# A minibinder against the ribosomal silencing factor RsfS

## The starting design

The target is the ribosomal silencing factor RsfS from a Schekmanbacteria bacterium. All structures and binding effects described here are computed, and none has been tested by experiment.

Target sequence: MRRKYIYKEGNFLGKEPVKKIKKKRSESLTSKQIVLKAAEFALEKKALDPVLYDVRKITSIADYFFICHGSSDKNVKSIAENIVEEFKKRGIYAISVDGFLLCQWIVIDYGDVVIHIFQKETRDYYNLEGIWGDAKTLKIPA

Starting binder, 63 residues: QKKKDIIAEAEEVVRRKYGYESEESKKVEAVKNDIEKVIKVLEEIAEKYESKMLRFLVLLLEQ

Structure prediction before any mutation:
Amino acid sequence: MRRKYIYKEGNFLGKEPVKKIKKKRSESLTSKQIVLKAAEFALEKKALDPVLYDVRKITSIADYFFICHGSSDKNVKSIAENIVEEFKKRGIYAISVDGFLLCQWIVIDYGDVVIHIFQKETRDYYNLEGIWGDAKTLKIPA
Amino acid sequence: QKKKDIIAEAEEVVRRKYGYESEESKKVEAVKNDIEKVIKVLEEIAEKYESKMLRFLVLLLEQ
Repeated sequence: MRRKYIYKEGNFLGKEPVKKIKKKRSESLTSKQIVLKAAEFALEKKALDPVLYDVRKITSIADYFFICHGSSDKNVKSIAENIVEEFKKRGIYAISVDGFLLCQWIVIDYGDVVIHIFQKETRDYYNLEGIWGDAKTLKIPA
Repeated sequence: QKKKDIIAEAEEVVRRKYGYESEESKKVEAVKNDIEKVIKVLEEIAEKYESKMLRFLVLLLEQ
């Protein structure tokens, strides 16, 4: 690492903190923080059997997947709506929200975090989780 | 039978997102009975539109 001295960051420009703080971190979260909050929001609406997968070393699709199921079509919708609404309050917007047939499987894309909310029967039938058998899981805080 | 269900879901996704009469929808309809061809078509659509939903359906078909 030779002599690549970045003029703006050196001792000459140690006063760049104003540029770096021009906008407070208003809801700018890491992908790990986003997926953990998504799990929290899902549990507020009684999400069942939630699992967080760390997929950074397995696929380029995202950093993390959150997967859960609801107890009914209504509950699946309620979980999805709460996640989207709570993130929206914090200035975080989904790239897409996609629902398959009558809320049996909803996919919410936050870029580096992808959220899957299933009905139980649909979760078991497609077994998306079987694809990620080698992924590490993250503990969901109580 | 599972793969047939996945293909039907993917076709519906393409129709809803990109239009019932779109070129994407027509391509899927034309090849939906050939799993190797439908995977290729869906991969192309998923890449073009950066659709993670279609990407997941393709992964299920590749199982």

The binder engages RsfS through helices 1 and 4. On helix 4, Phe56, Leu57, Leu59 and Leu60 cover a largely hydrophobic patch that includes the target's Ile61, Phe65, Trp105, Leu128 and Trp132, while the binder's Lys52 pairs with the target's Asp109. Helix 1 runs past the target's Tyr125, Tyr126, Leu101 and Asp98.

Each variant is compared with the parent sequence, the best design up to that point, and its replacements are carried forward only if it improves on that parent. Replaced residues always belong to the binder, and the residues they contact belong to the target.

## Helix 4 and the hydrophobic patch

The first variant combines I6R, K52N and R55M. Ile6 lies against Tyr126 and Arg55 against Ile61, while Lys52 forms a salt bridge with Asp109 and hydrogen bonds to the backbone of Ile61 and Gly111. The combination is predicted to diminish binding sharply, and no reliable pose emerges. Asparagine, short and neutral, probably cannot stand in for lysine, though the other replacements may contribute.

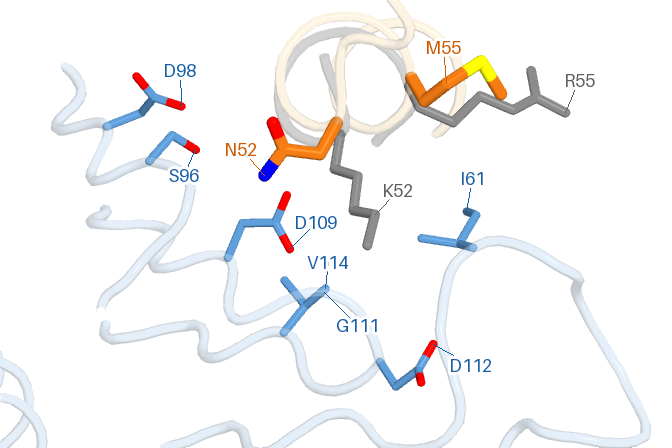
K52N and R55M, overlaid on the parent's pose near the target's Ile61, Asp109 and Gly111, with old side chains gray, new ones orange and target residues blue. Dashes in these pictures mark polar contacts in a single prediction; some don't hold up in repeat predictions, and the text doesn't count them.

F56L is paired with Q63W. Phe56 sits in a pocket formed by Ile61, Phe65, Val114, His116, Leu128 and Trp132, and the terminal Gln63 touches Ile131. This pair is expected to hurt. Leu56 gains Val107 but loses Val114, Leu128 and Trp132, while Trp63 spreads over Asn127, Gly130 and Ile131. Added contact at the edge apparently does not repay a less well filled pocket.

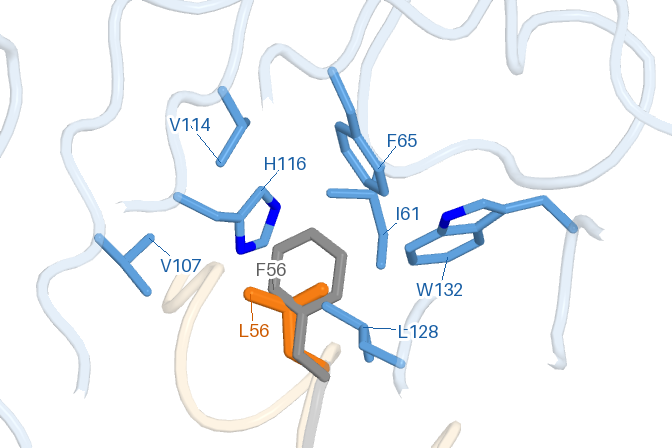
F56L among the target's Ile61, Phe65, Val107, His116 and Trp132.

K2E, F56A and Q63A alter the same pocket and Ile131 contact, along with Lys2, which rests on Tyr125 and Tyr126 and hydrogen bonds to the Tyr125 backbone. Binding is predicted to diminish greatly. The binder shifts, with Glu2 touching only Tyr125, Ala56 only Trp105, and Ala63 nothing consistently. Removing the ring from the pocket is a likely cause.

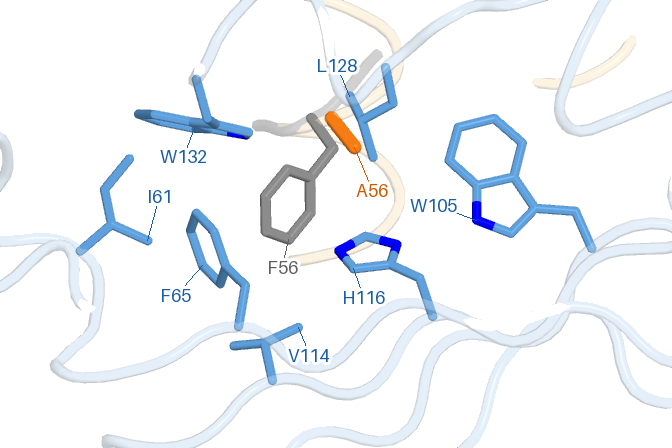
F56A with the target's Phe65, Trp105, His116 and Trp132.

F56Y adds a hydroxyl to the pocket ring, and L60A shortens a side chain that meets Trp105, Tyr126 and Leu128. Together they are expected to hurt badly. The binder cannot be placed with confidence, perhaps because the hydroxyl is hard to bury or because alanine leaves a cavity.

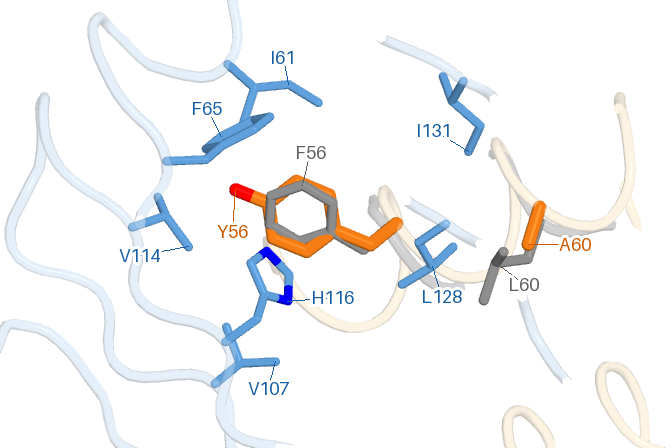
F56Y and L60A near the target's Phe65, Val114, His116 and Leu128.

K52F replaces the partner of Asp109, and L57W enlarges the residue lying on Phe100 and Trp105. The prediction is for greatly diminished binding, with no dependable pose. Phenylalanine can make neither the salt bridge nor the hydrogen bonds of lysine, and tryptophan may be too bulky.

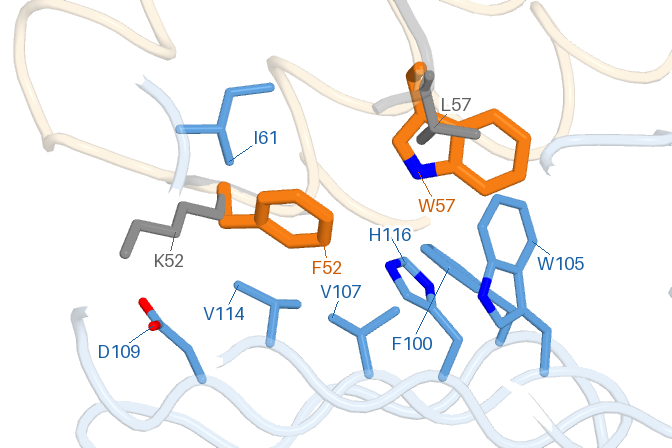
K52F and L57W, overlaid on the parent's pose beside the target's Phe100, Trp105 and Asp109.

## The aromatic rim and the chain ends

E9S changes a helix 1 residue touching Leu101, while L57F and L60M change the leucines that share Trp105. This variant is expected to hurt. Ser9 hydrogen bonds to Tyr126, Met60 keeps leucine's partners, and Phe57 retains Trp105 but loses Phe100. The new hydrogen bond does not appear to offset the altered packing.

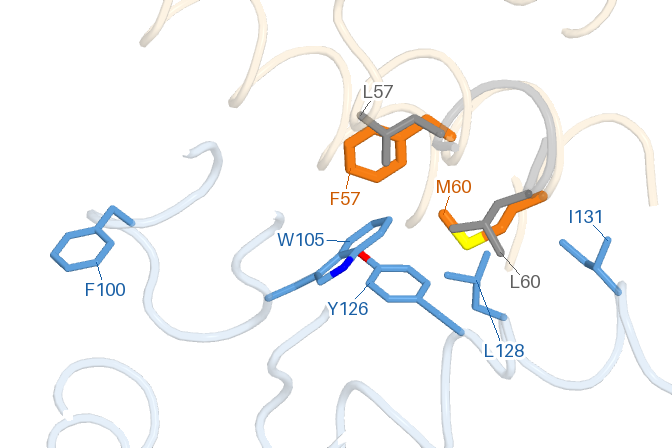
L57F and L60M against the target's Phe100, Trp105, Tyr126 and Leu128.

At the binder's two ends, K2S replaces the lysine on Tyr125 and Tyr126, and Q63F the glutamine on Ile131. The pair is predicted to diminish binding. Phe63 adds contact with Gly130, but Ser2 loses both Tyr126 and the hydrogen bond, suggesting that serine is too short to span the tyrosines.

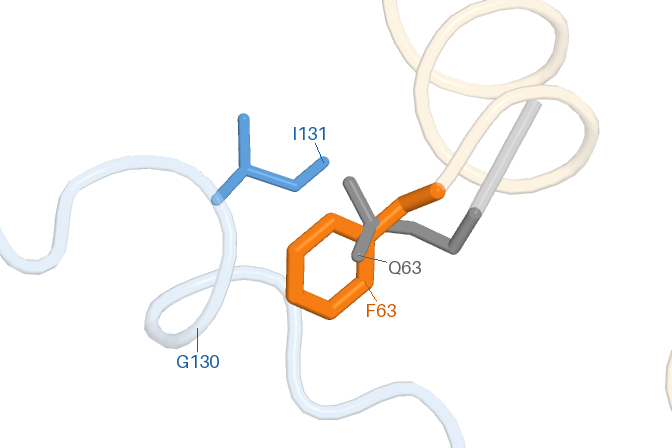
Q63F beside the target's Gly130 and Ile131.

## Helix 4 between Asp109 and Tyr126

K52E reverses the charge facing Asp109, and M53A trims a methionine resting on Asp98 and Phe100. These replacements are expected to hurt considerably. Ala53 keeps its partners, but the pose moves and the binder's Phe56 loses Trp132. Glu52 finds a salt bridge with the target's Arg2 yet remains close to Asp109, where repulsion is likely.

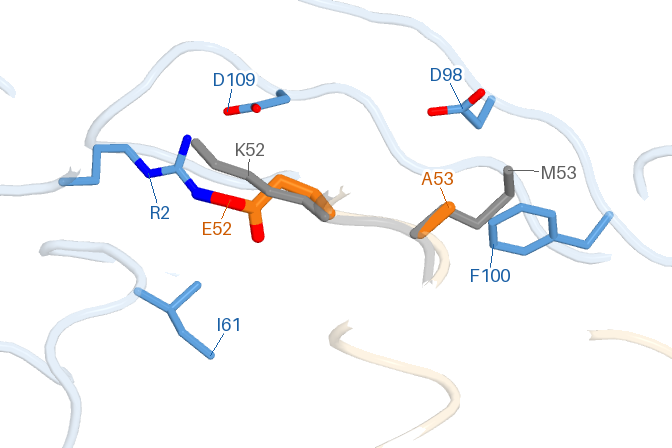
K52E and M53A near the target's Arg2, Asp98, Phe100 and Asp109, with the parent overlaid on the new pose.

F56I and L60W redistribute bulk between the Phe56 pocket and the adjoining Trp105, Tyr126 and Leu128 surface. They are predicted to diminish binding severely. Ile56 reaches only Ile61 and His116. Trp60 hydrogen bonds to the Tyr126 backbone and gains Ile131 but leaves Trp105, and the binder's Leu59 loses Trp132. A larger neighbor seemingly cannot make up for an underfilled pocket.

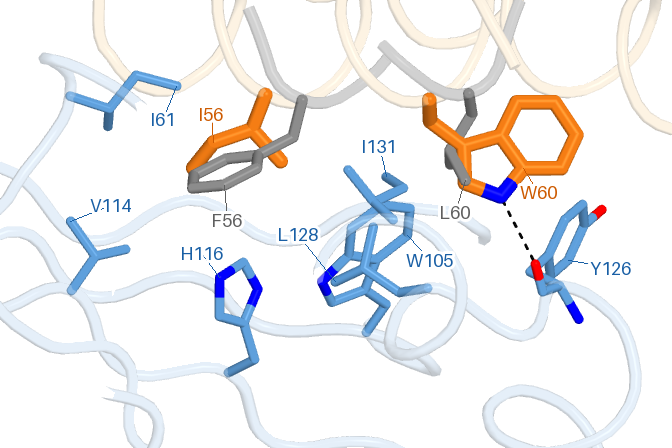
F56I and L60W with the target's Ile61, Trp105, His116, Tyr126 and Ile131.

R55H alters the arginine on Ile61, and L60M the leucine on Trp105, Tyr126 and Leu128. The variant is expected to hurt. Both new residues keep the same partners, so the contacts offer no explanation.

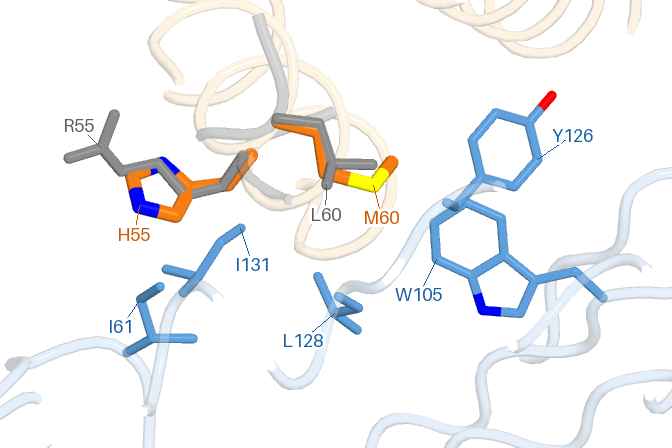
R55H and L60M with the target's Ile61, Trp105, Tyr126 and Leu128.

I6F changes the isoleucine against Tyr126, and L57M the leucine against Phe100 and Trp105. Diminished binding is predicted. Phe6 still meets Tyr126, but Met57 makes no lasting contact, possibly because its flexible chain settles less readily on the rings.

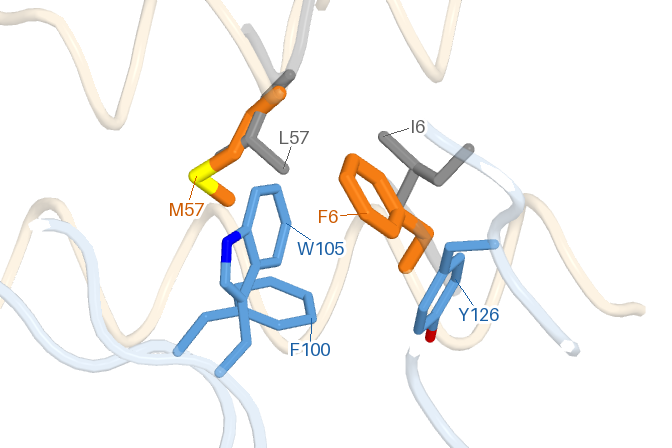
I6F and L57M near the target's Phe100, Trp105 and Tyr126.

K52V, M53Y and L60V replace the residues facing Asp109, the Asp98 and Phe100 pair, and the Trp105 surface, respectively. The trio is expected to hurt greatly and yields no trustworthy pose. Valine cannot supply the salt bridge and is a poor helix former, and either property could matter.

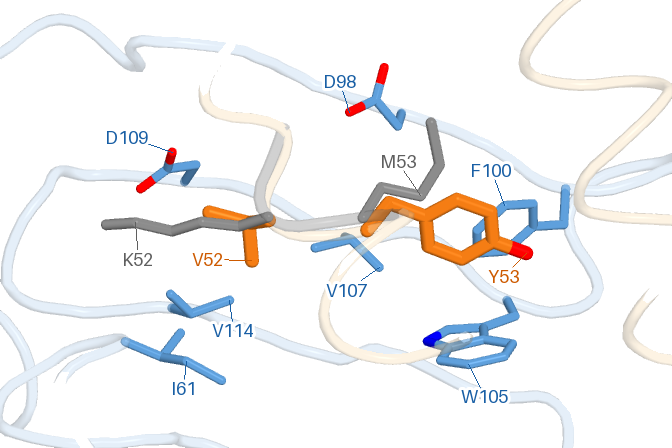
K52V and M53Y, overlaid on the parent's pose near the target's Asp98, Phe100 and Asp109.

## Helix 1 and the neighboring strands and loops

The next variant carries E9L, E21D and M53F. Glu9 touches Leu101, Glu21 lies in a loop with no lasting target contact, and Met53 rests on Asp98 and Phe100. A large drop in binding is predicted, and the pose is uncertain. A rigid ring may fit poorly at position 53, although neither this variant nor the one with tyrosine isolates that effect.

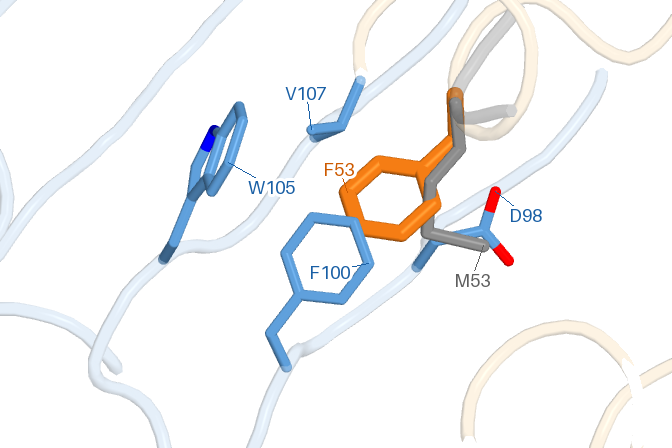
M53F, overlaid on the parent's pose among the target's Asp98, Phe100, Trp105 and Val107.

I6L and K17R make conservative changes at the Tyr126 contact and the Asp98 salt bridge, while F56H places a polar ring in the pocket. The set is expected to hurt. Leu6 and Arg17 preserve their interactions. His56 hydrogen bonds to His116 but loses Ile61, Val114 and Trp132, suggesting that hydrophobic coverage matters more here.

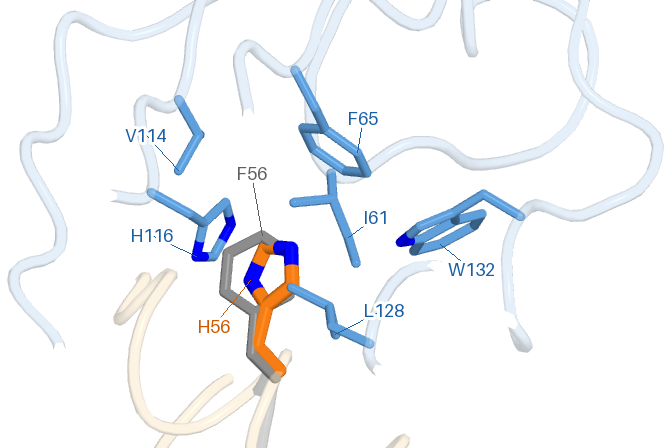
F56H among the target's Ile61, Phe65, Val114, His116 and Trp132.

I6L and E9L, at the contacts with Tyr126 and Leu101, are combined with S51N, in a loop where serine makes no consistent contact. This variant is predicted to boost binding and becomes the parent sequence. The pose shifts, with Leu6 staying on Tyr126, Leu9 meeting Trp105 and Asn51 grazing Asp98. The binder's Asp5 also gains Tyr126, and its Leu60 gains Ile131. Leucine plausibly suits the Trp105 ring better than glutamate would. However, I6L and E9L each appeared in an earlier unfavorable variant, so the gain can be credited only to the combination.

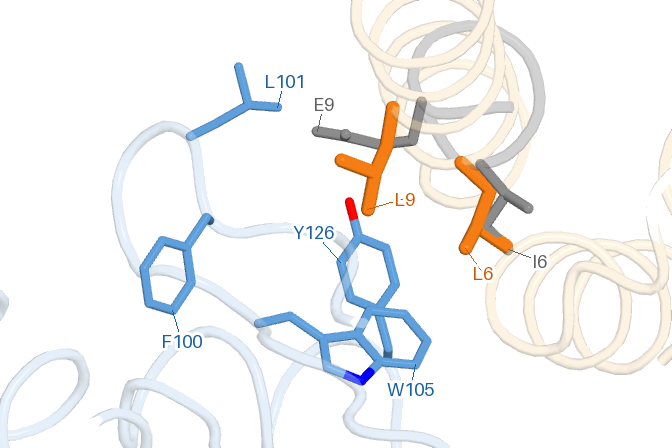
I6L and E9L with the target's Phe100, Leu101, Trp105 and Tyr126.

On this new parent, K2M replaces the lysine across Tyr125 and Tyr126, and R16D an arginine that now touches Leu101. The pair is expected to help and is carried forward. Met2 covers both tyrosines and hydrogen bonds to Tyr125 through its own backbone, while Asp16 makes no persistent contact. Elsewhere in the binder, Lys17 gains a hydrogen bond to Ser96 and Asn51 one to Asp98, although Asp5 loses Tyr126. Unlike glutamate or serine, methionine offers a long nonpolar chain to the rings, which may contribute, but the two replacements were not tested separately.

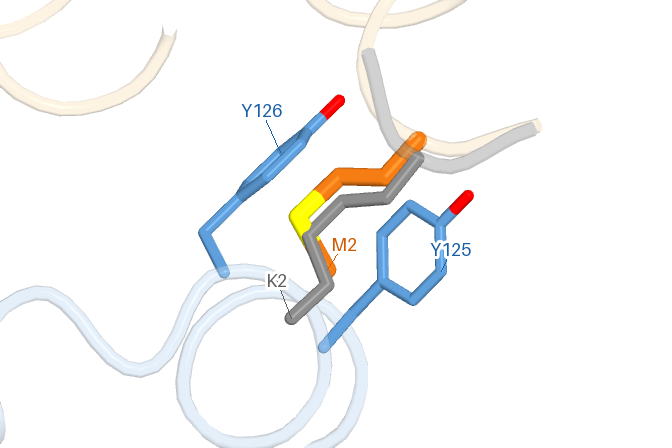
K2M against the target's Tyr125 and Tyr126.

## What the target wants from a binder

The best design carries K2M, I6L, E9L, R16D and S51N. It has a confidently modeled interface and is predicted to bind far better than the starting design.

Final binder: QMKKDLIALAEEVVRDKYGYESEESKKVEAVKNDIEKVIKVLEEIAEKYENKMLRFLVLLLEQ

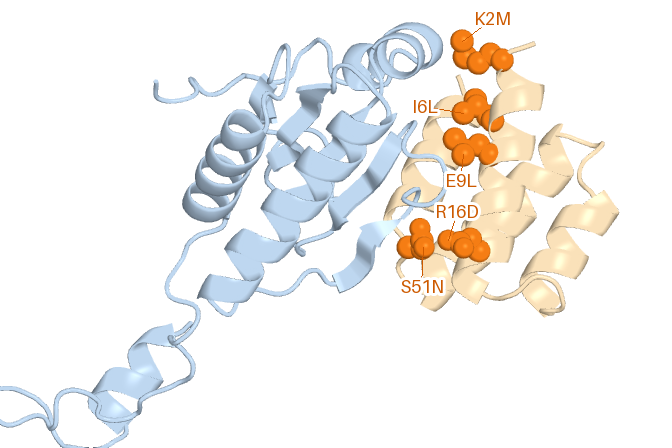
The final complex, with the target pale blue, the binder pale orange and side chains that differ from the start as orange spheres.

The predictions favor keeping helix 4 intact. Binder position 56 appears to need phenylalanine to fill the pocket lined by the target's Ile61, Phe65, Val114, His116, Leu128 and Trp132. Position 52 favors lysine, which reaches Asp109 and the nearby backbone. Leucines at 57 and 60 and methionine at 53 complete the cover over the target's Trp105.

On helix 1, the models favor nonpolar side chains, with Met2 and Leu6 against the target's tyrosines and Leu9 against Trp105. At the polar edge, the binder's Lys17 and Asn51 suit the target's Asp98.

The changes to avoid appear to be smaller or more polar residues at 56, neutral or acidic residues at 52, rings at 53, and serine or glutamate at 2. Larger residues at 63 add contacts without rescuing their variants. Because every variant combines replacements, these preferences for individual positions remain inferences.